# Designing a minibinder for a bacterial CinA C-terminal domain-containing protein

The target is a bacterial CinA C-terminal domain-containing protein.

Target sequence: MSETDFRSLCEKVFAHLAARDLRLVTVESCTGGMICAALTDIAGSSSVIEGGLVTYSNALKNSAAGVPEETLVRYGAVSEETAQAMAEGALCHAADASVAVSVTGIAGPDGGSADKPVGTVCFGLAIFPGKAISERHIFSGDRAAVRNATVRHALEMVLKV

Starting minibinder: MLEYIVKTEDGHTIRLELRETKLGYAYVAYSVDSDEPFSESMTKTAHKYRKILKEEAERRDAQ

Modelled complex:
Amino acid sequence: MSETDFRSLCEKVFAHLAARDLRLVTVESCTGGMICAALTDIAGSSSVIEGGLVTYSNALKNSAAGVPEETLVRYGAVSEETAQAMAEGALCHAADASVAVSVTGIAGPDGGSADKPVGTVCFGLAIFPGKAISERHIFSGDRAAVRNATVRHALEMVLKV
Amino acid sequence: MLEYIVKTEDGHTIRLELRETKLGYAYVAYSVDSDEPFSESMTKTAHKYRKILKEEAERRDAQ
């Protein structure tokens, strides 16, 4: 477990958001809640962290995060478009959240394709009411390494808000 | 439908709307006088009035 590795980063995220009077909501798929867990492990996190959605299935991305079915059909669950929709949907419906970060990816060992190899992770980041920006990365390593890299990168994106 | 139309300190007019969706209430904000990205002033105003709109909706639902 890399809690010590994330603790310092999460403390920086808290200070960054608190200084700007912003509250964060997470929308996770491949990380299974690891981003929200890392953030909420810190005492006092409720002042800055609104919460998180874990939308592991496509159905839940639609029903809980408001990702349009057409987005999922056209671009797939692992796409910048889906990551953007995840973040925007959370912000529209979580009125106490100012910032959303979303992740959706292929942690492996199975599930990759030529176009989206194992290690492909897409990120969304939005500040209400703006549109989400997105990123796509391909991380190396096994399932745990991909998930950990995803958590780290999501936190680093929030620091740039 | 609940809404606010507000002038920001930097001179823009923004609209904040409450919309009902299958997921519950959604809050949307946009500029009524510009297509440009939200300035810092517009963003702060949007956050403030979204909170006000949420509180008003909660009061009405409680009646």

All structures here are modelled, and every binding outcome is a prediction drawn from the modelled interface, not a measurement.

## Round 1: G24A

The binder's Gly24, on its third strand, only grazes the target's His93. The G24A variant is predicted to bind less strongly than its parent, the best design so far. No reliable bound arrangement emerges, perhaps because the backbone here needs a conformation that glycine reaches more easily.

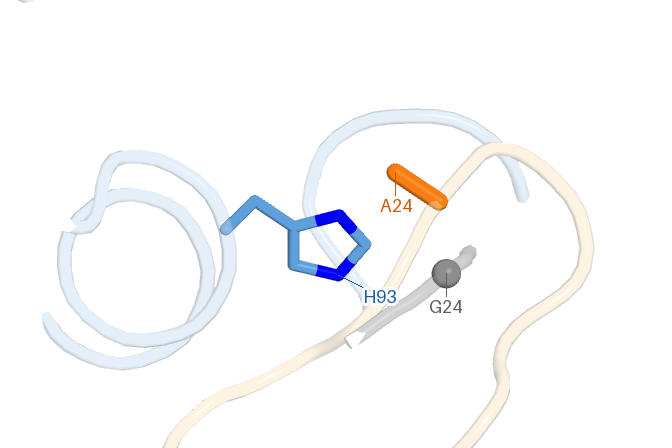
G24A beside the target's His93, with the old side chain gray, the new one orange and target residues blue. In every panel, a dashed line is a polar contact in that particular model; the text goes by what most predictions agree on, which may be fewer bonds.

## Round 2: V28I

Val28, on the same binder strand, has no lasting contact with the target. With V28I, the binder is expected to hold the target about as tightly as the parent does. Isoleucine reaches the target's Cys92, but this extra packing apparently adds little, and valine stays.

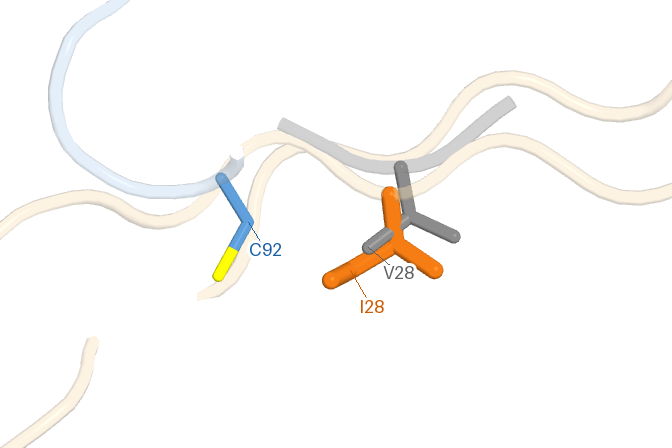
V28I with the target's Cys92.

## Round 3: L23F

Leu23, in a binder loop, rests against the target's Ser63, Ala64 and His93. Against the parent, L23F is predicted to be worse. Phenylalanine lies on the target's Asn62 and Ser63, giving up Ala64 and His93, which suggests the ring is too bulky for leucine's place.

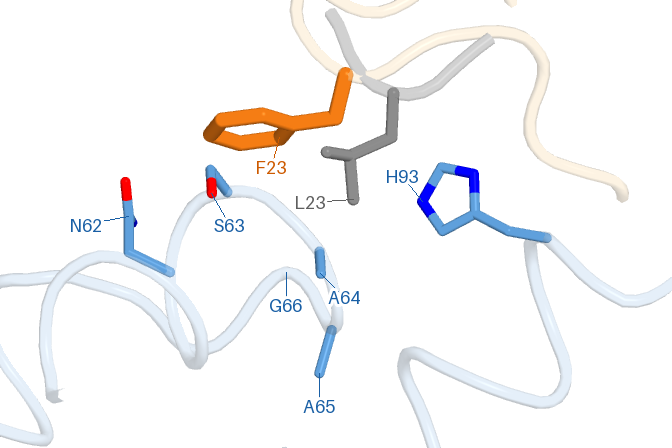
L23F with the target's Asn62 to Gly66 and His93.

## Round 4: R50M

Arg50, on the binder's helix, hydrogen-bonds to the target backbone at Leu91, Ala95 and Ala97, and packs against Ala95 and Phe128. The R50M variant is predicted to bind far less strongly than the parent, and the model finds no convincing complex. Methionine keeps a long, flexible chain but cannot donate hydrogen bonds, so arginine's guanidinium group probably anchors the interface.

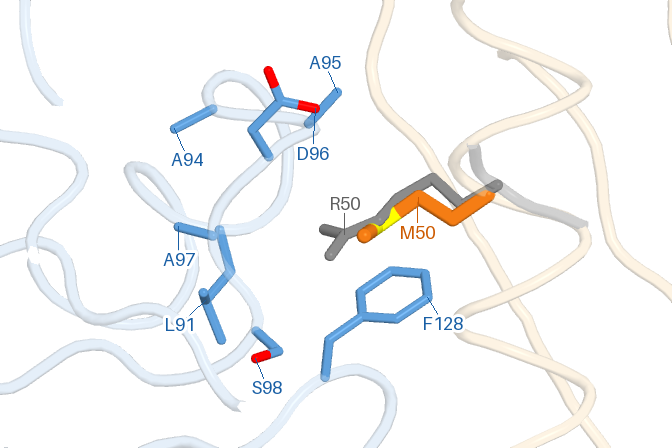
R50M with the target's Leu91, Ala94 to Ser98 and Phe128.

## Round 5: L23V

The binder's Leu23, touching the target's Ser63, Ala64 and His93, now becomes valine. This mutation is expected to tighten binding, and the variant becomes the parent. Valine keeps Ala64 and His93 while releasing Ser63. A compact, branched side chain may fit between them with less strain.

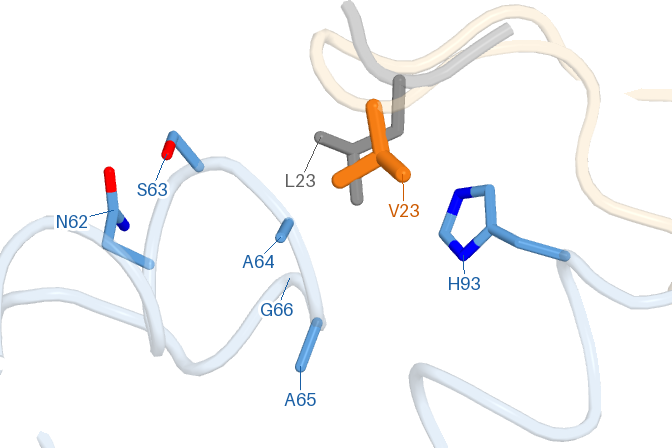
L23V with the target's Asn62 to Gly66 and His93.

## Round 6: Y27L

Tyr27, on the binder's third strand, makes a backbone-to-backbone hydrogen bond with the target's Cys92 and packs on Ala95. Relative to the parent, Y27L is predicted to be far worse, with no dependable placement on the target. Leucine has the same backbone groups, so the tyrosine side chain probably helps hold the strand where that bond can form.

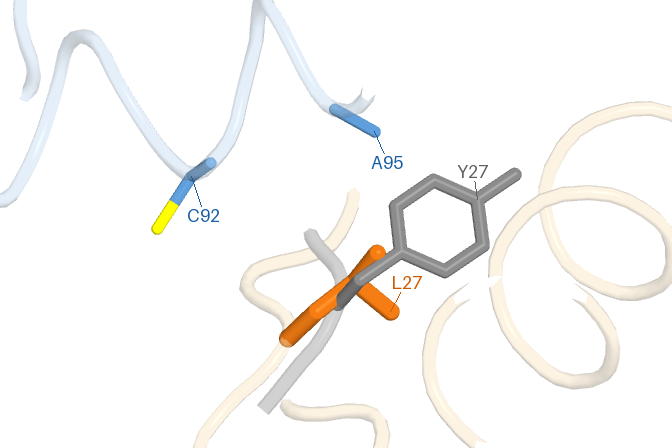
Y27L with the target's Cys92 and Ala95.

## Round 7: T21D

Thr21, on the binder's second strand, both touches and hydrogen-bonds to the target's His93. The T21D variant is predicted to bind more strongly than the parent and is carried forward. Aspartate keeps both interactions, and its carboxylate may be a stronger partner for histidine, especially if the ring is protonated. Elsewhere, the binder's Lys54 gains packing on the target's Asp96, while the binder's Ala26 leaves the target's Cys92.

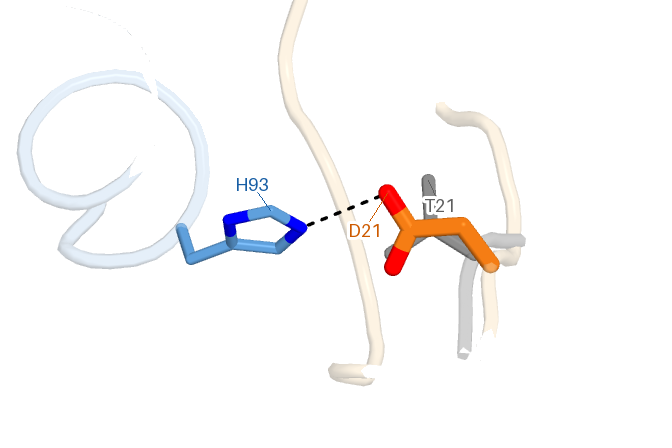
T21D with the target's His93.

## Round 8: A46G

Ala46, in the binder's helix, sits against the target's Pro129. With A46G, binding is expected to be much looser than the parent's. Glycine merely brushes the target's Phe128, and the binder's Ala29 and His47 stop packing on that ring. Removing the methyl group probably leaves a gap, and glycine may also destabilize the helix.

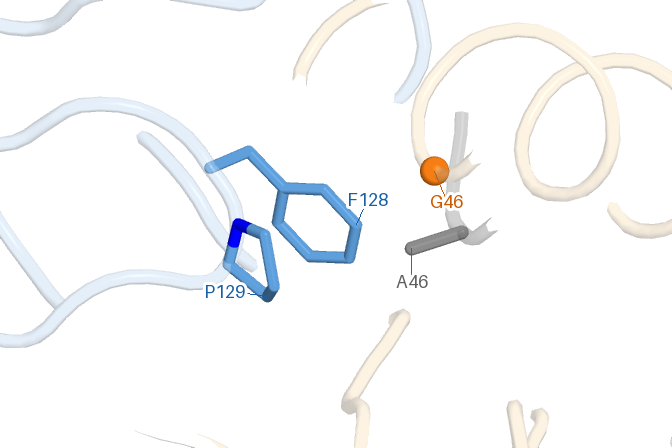
A46G with the target's Phe128 and Pro129.

## Round 9: Y27N

The binder's Tyr27, which meets the target's Cys92 and Ala95, is replaced by asparagine. Compared with the parent, the prediction for Y27N is far worse. The binder shifts: Asn27 lies against the target's His93, and the binder's Val28 takes over the backbone bond to Cys92. As with leucine, losing the aromatic side chain seems to unseat the strand.

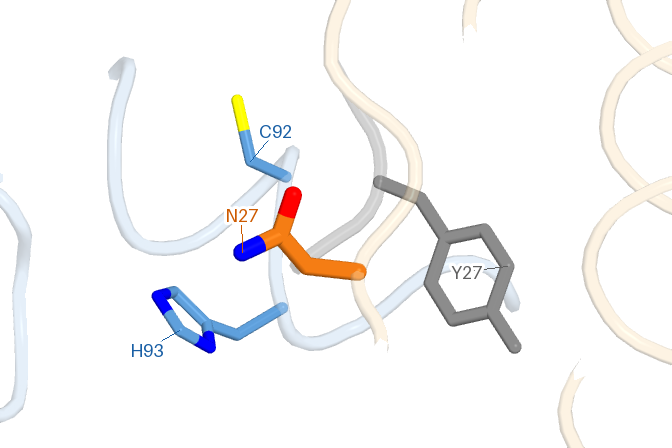
Y27N with the target's Cys92 and His93, the old binder laid onto the new pose.

## Round 10: A29R

Ala29, on the binder's third strand, packs against the target's Phe128 and Pro129. The A29R variant is predicted to bind far less strongly than the parent. The binder moves, bringing arginine to the target's Cys92 and breaking its own Asp21 away from the target's His93. A long, charged side chain probably cannot fit in alanine's snug, nonpolar space.

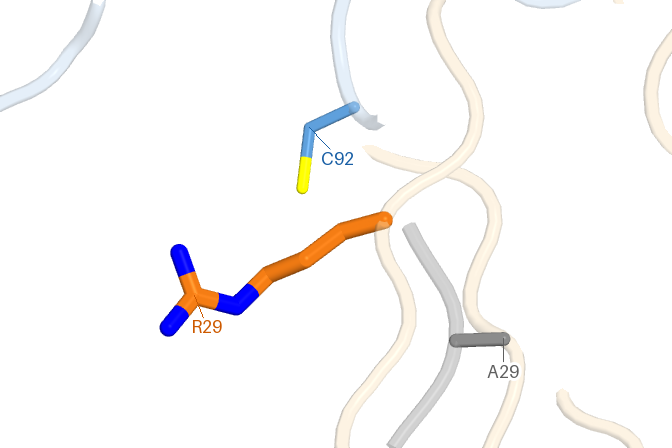
A29R with the target's Cys92, the old binder laid onto the new pose.

## Round 11: V23K

The binder's Val23 contacts the target's Ala64 and His93. V23K is expected to loosen binding relative to the parent. Lysine still touches His93 and hydrogen-bonds to the Ala64 backbone, but the binder's Lys22 loses its hydrogen bond to the target's Asn62. The new bond may not repay that loss and the cost of ordering a flexible chain.

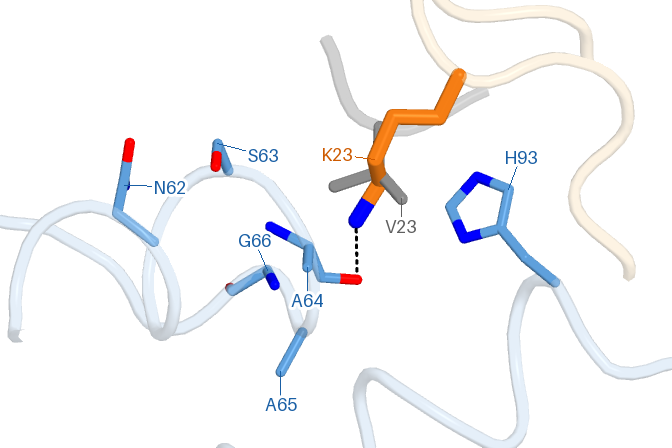
V23K with the target's Asn62 to Gly66 and His93.

## Round 12: A29Q

The binder's Ala29, against the target's Phe128 and Pro129, now becomes glutamine. Set beside the parent, A29Q is predicted to be worse. The binder again shifts, with glutamine scarcely reaching the target's Cys92 and the binder's Asp21 parting from the target's His93. Glutamine is neutral, so size looks a likelier common cause than charge.

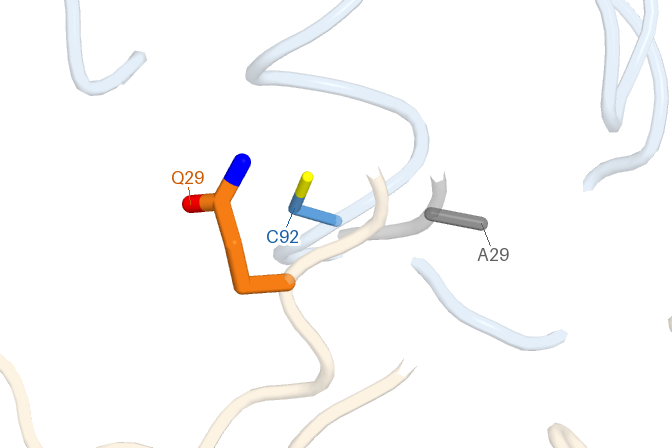
A29Q with the target's Cys92, the old binder laid onto the new pose.

## Round 13: A29L

Leucine next replaces the binder's Ala29 beside the target's Phe128 and Pro129. The A29L variant is predicted to bind less strongly than the parent. Leucine keeps both contacts, but the binder's His47 loses its packing on the target's Ser98 and its hydrogen bond to the Phe128 backbone. Even nonpolar bulk seems to disturb the neighbours, so alanine stays.

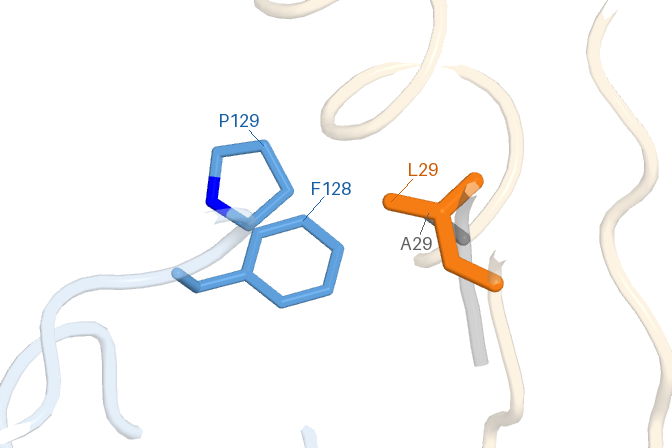
A29L with the target's Phe128 and Pro129.

## Round 14: V23L

The binder's Val23, on the target's Ala64 and His93, reverts to leucine, this time with Asp21 present. The binder is expected to hold the target about as tightly as the parent. Leucine spreads across the target's Ser63 to Gly66 as well as His93, yet the broader contact brings no apparent benefit. Valine is kept.

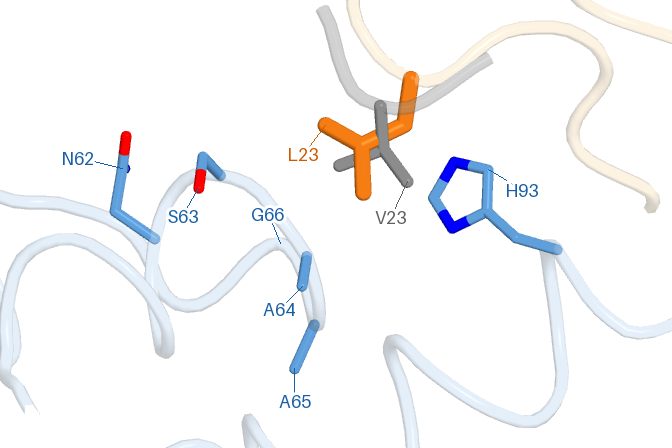
V23L with the target's Asn62 to Gly66 and His93.

## Round 15: F38I

Phe38, in a binder loop, rests on the target's Pro129. Against the parent, F38I is predicted to be roughly equivalent. Isoleucine preserves the contact, while the binder's Thr43 and Ala46 pick up the target's Pro129 and Phe128, respectively. Nonpolar packing seems sufficient here without a ring, though the parent remains unchanged.

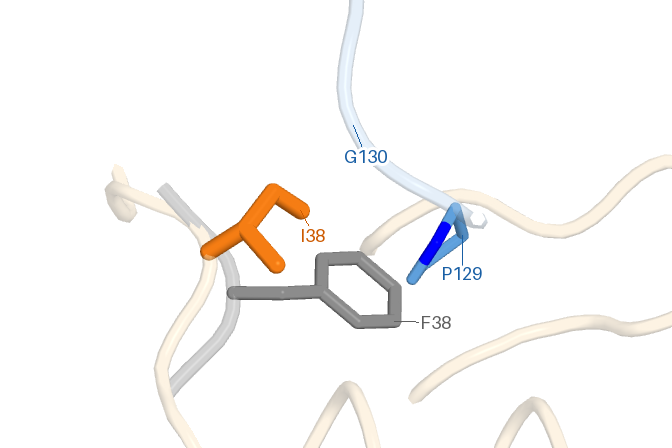
F38I with the target's Pro129 and Gly130.

## Round 16: V28K

The binder's Val28, which makes no persistent target contact, now becomes lysine. The V28K variant is predicted to bind more strongly and becomes the parent. Lysine packs on the target's Cys92, the binder's Thr43 reaches the target's Pro129, and the binder's Ala29 leaves the target's Phe128. Isoleucine also reached Cys92 without benefit, so the contacts do not readily explain this gain.

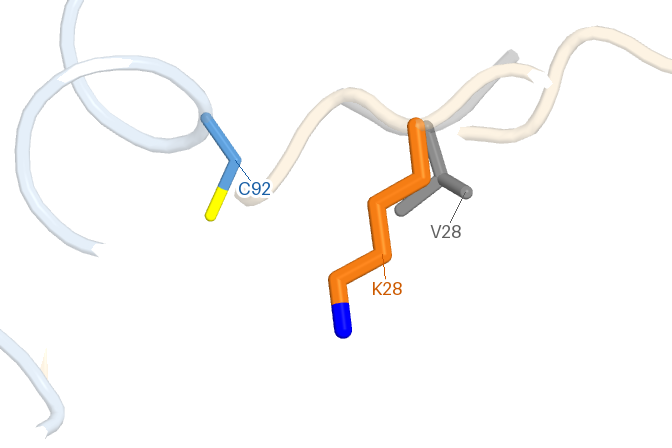
V28K with the target's Cys92.

## Round 17: Y27F

Y27F removes just the hydroxyl from the binder's Tyr27, which bonds to the target's Cys92 through its backbone and packs on Ala95. Binding is expected to be looser than the parent's. Phenylalanine keeps both interactions and adds the target's Phe128, but the binder's Lys28 and Thr43 lose their target contacts. The ring seems to preserve the binder's placement; why the hydroxyl helps is unclear, since it shows no hydrogen bond to the target.

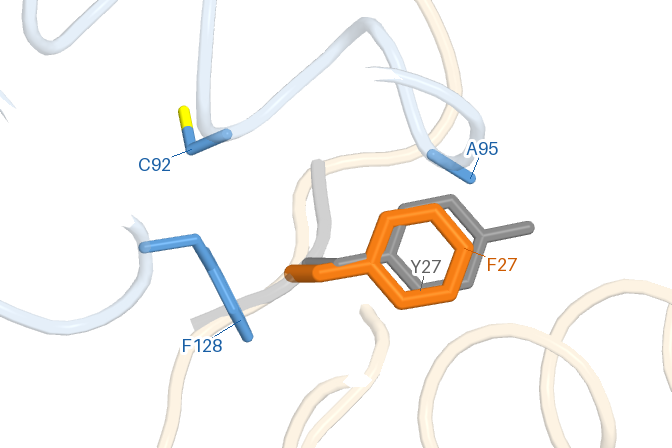
Y27F with the target's Cys92, Ala95 and Phe128.

## Round 18: S41A

Ser41, in the binder's helix, has no regular contact with the target. The prediction for S41A is about level with the parent. Alanine makes no lasting contact either, so this position probably contributes little to recognition. Serine is retained.

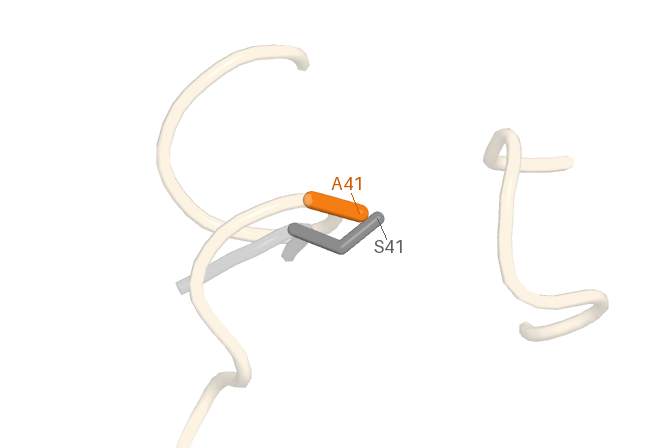
S41A, with no target residue close enough to draw.

## Round 19: V23L

The binder's Val23, touching the target's Ala64 and His93, again becomes leucine, now with Lys28 present. This variant is predicted to bind less strongly than the parent. Leucine once more covers the target's Ser63 to Gly66 and His93, while the binder's Thr43 loses the target's Pro129. The same swap was neutral earlier, suggesting that valine's advantage is modest and depends on the surrounding sequence.

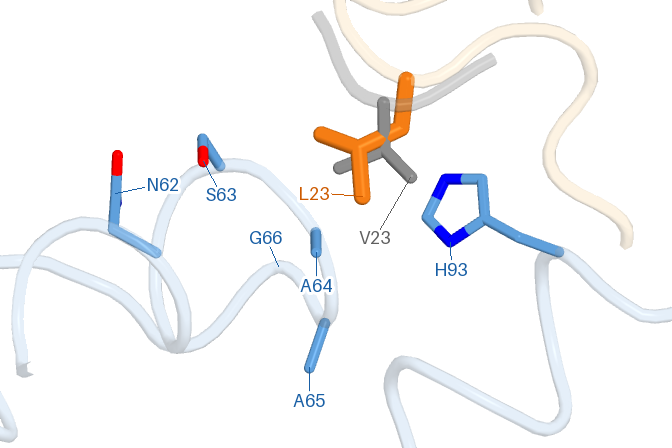
V23L with the target's Asn62 to Gly66 and His93.

## The final design

The best design carries T21D/L23V/V28K. It is predicted to bind far better than the starting minibinder, with a confidently modelled interface.

Final sequence: MLEYIVKTEDGHTIRLELREDKVGYAYKAYSVDSDEPFSESMTKTAHKYRKILKEEAERRDAQ

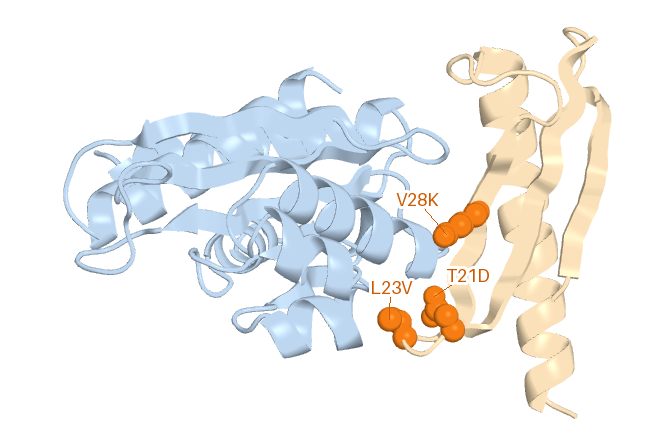
The final complex, with the target pale blue, the binder pale orange and the side chains that differ from the start as orange spheres.

## What this target wants from a binder

The predictions favor two anchors on the binder. Arg50 donates hydrogen bonds to the target backbone at Ala95 and Ala97, and Tyr27 packs on the target's Ala95 while its backbone pairs with Cys92. Every replacement tried at either position weakens predicted binding. The binder's His47 and Lys54, never mutated, add a hydrogen bond to the target's Phe128 backbone and a salt bridge to Asp96, respectively.

Around the target's His93, the predictions favor aspartate at binder position 21 and compact valine at 23, with glycine retained at 24. Lysine is preferred at 28, beside the target's Cys92, for uncertain reasons. Near the target's Phe128 and Pro129, they favor alanine at binder positions 29 and 46, and accept phenylalanine or isoleucine at 38.

The changes to avoid, by these predictions, are added bulk at binder position 29, glycine at 46, phenylalanine or lysine at 23, and the loss of either anchor.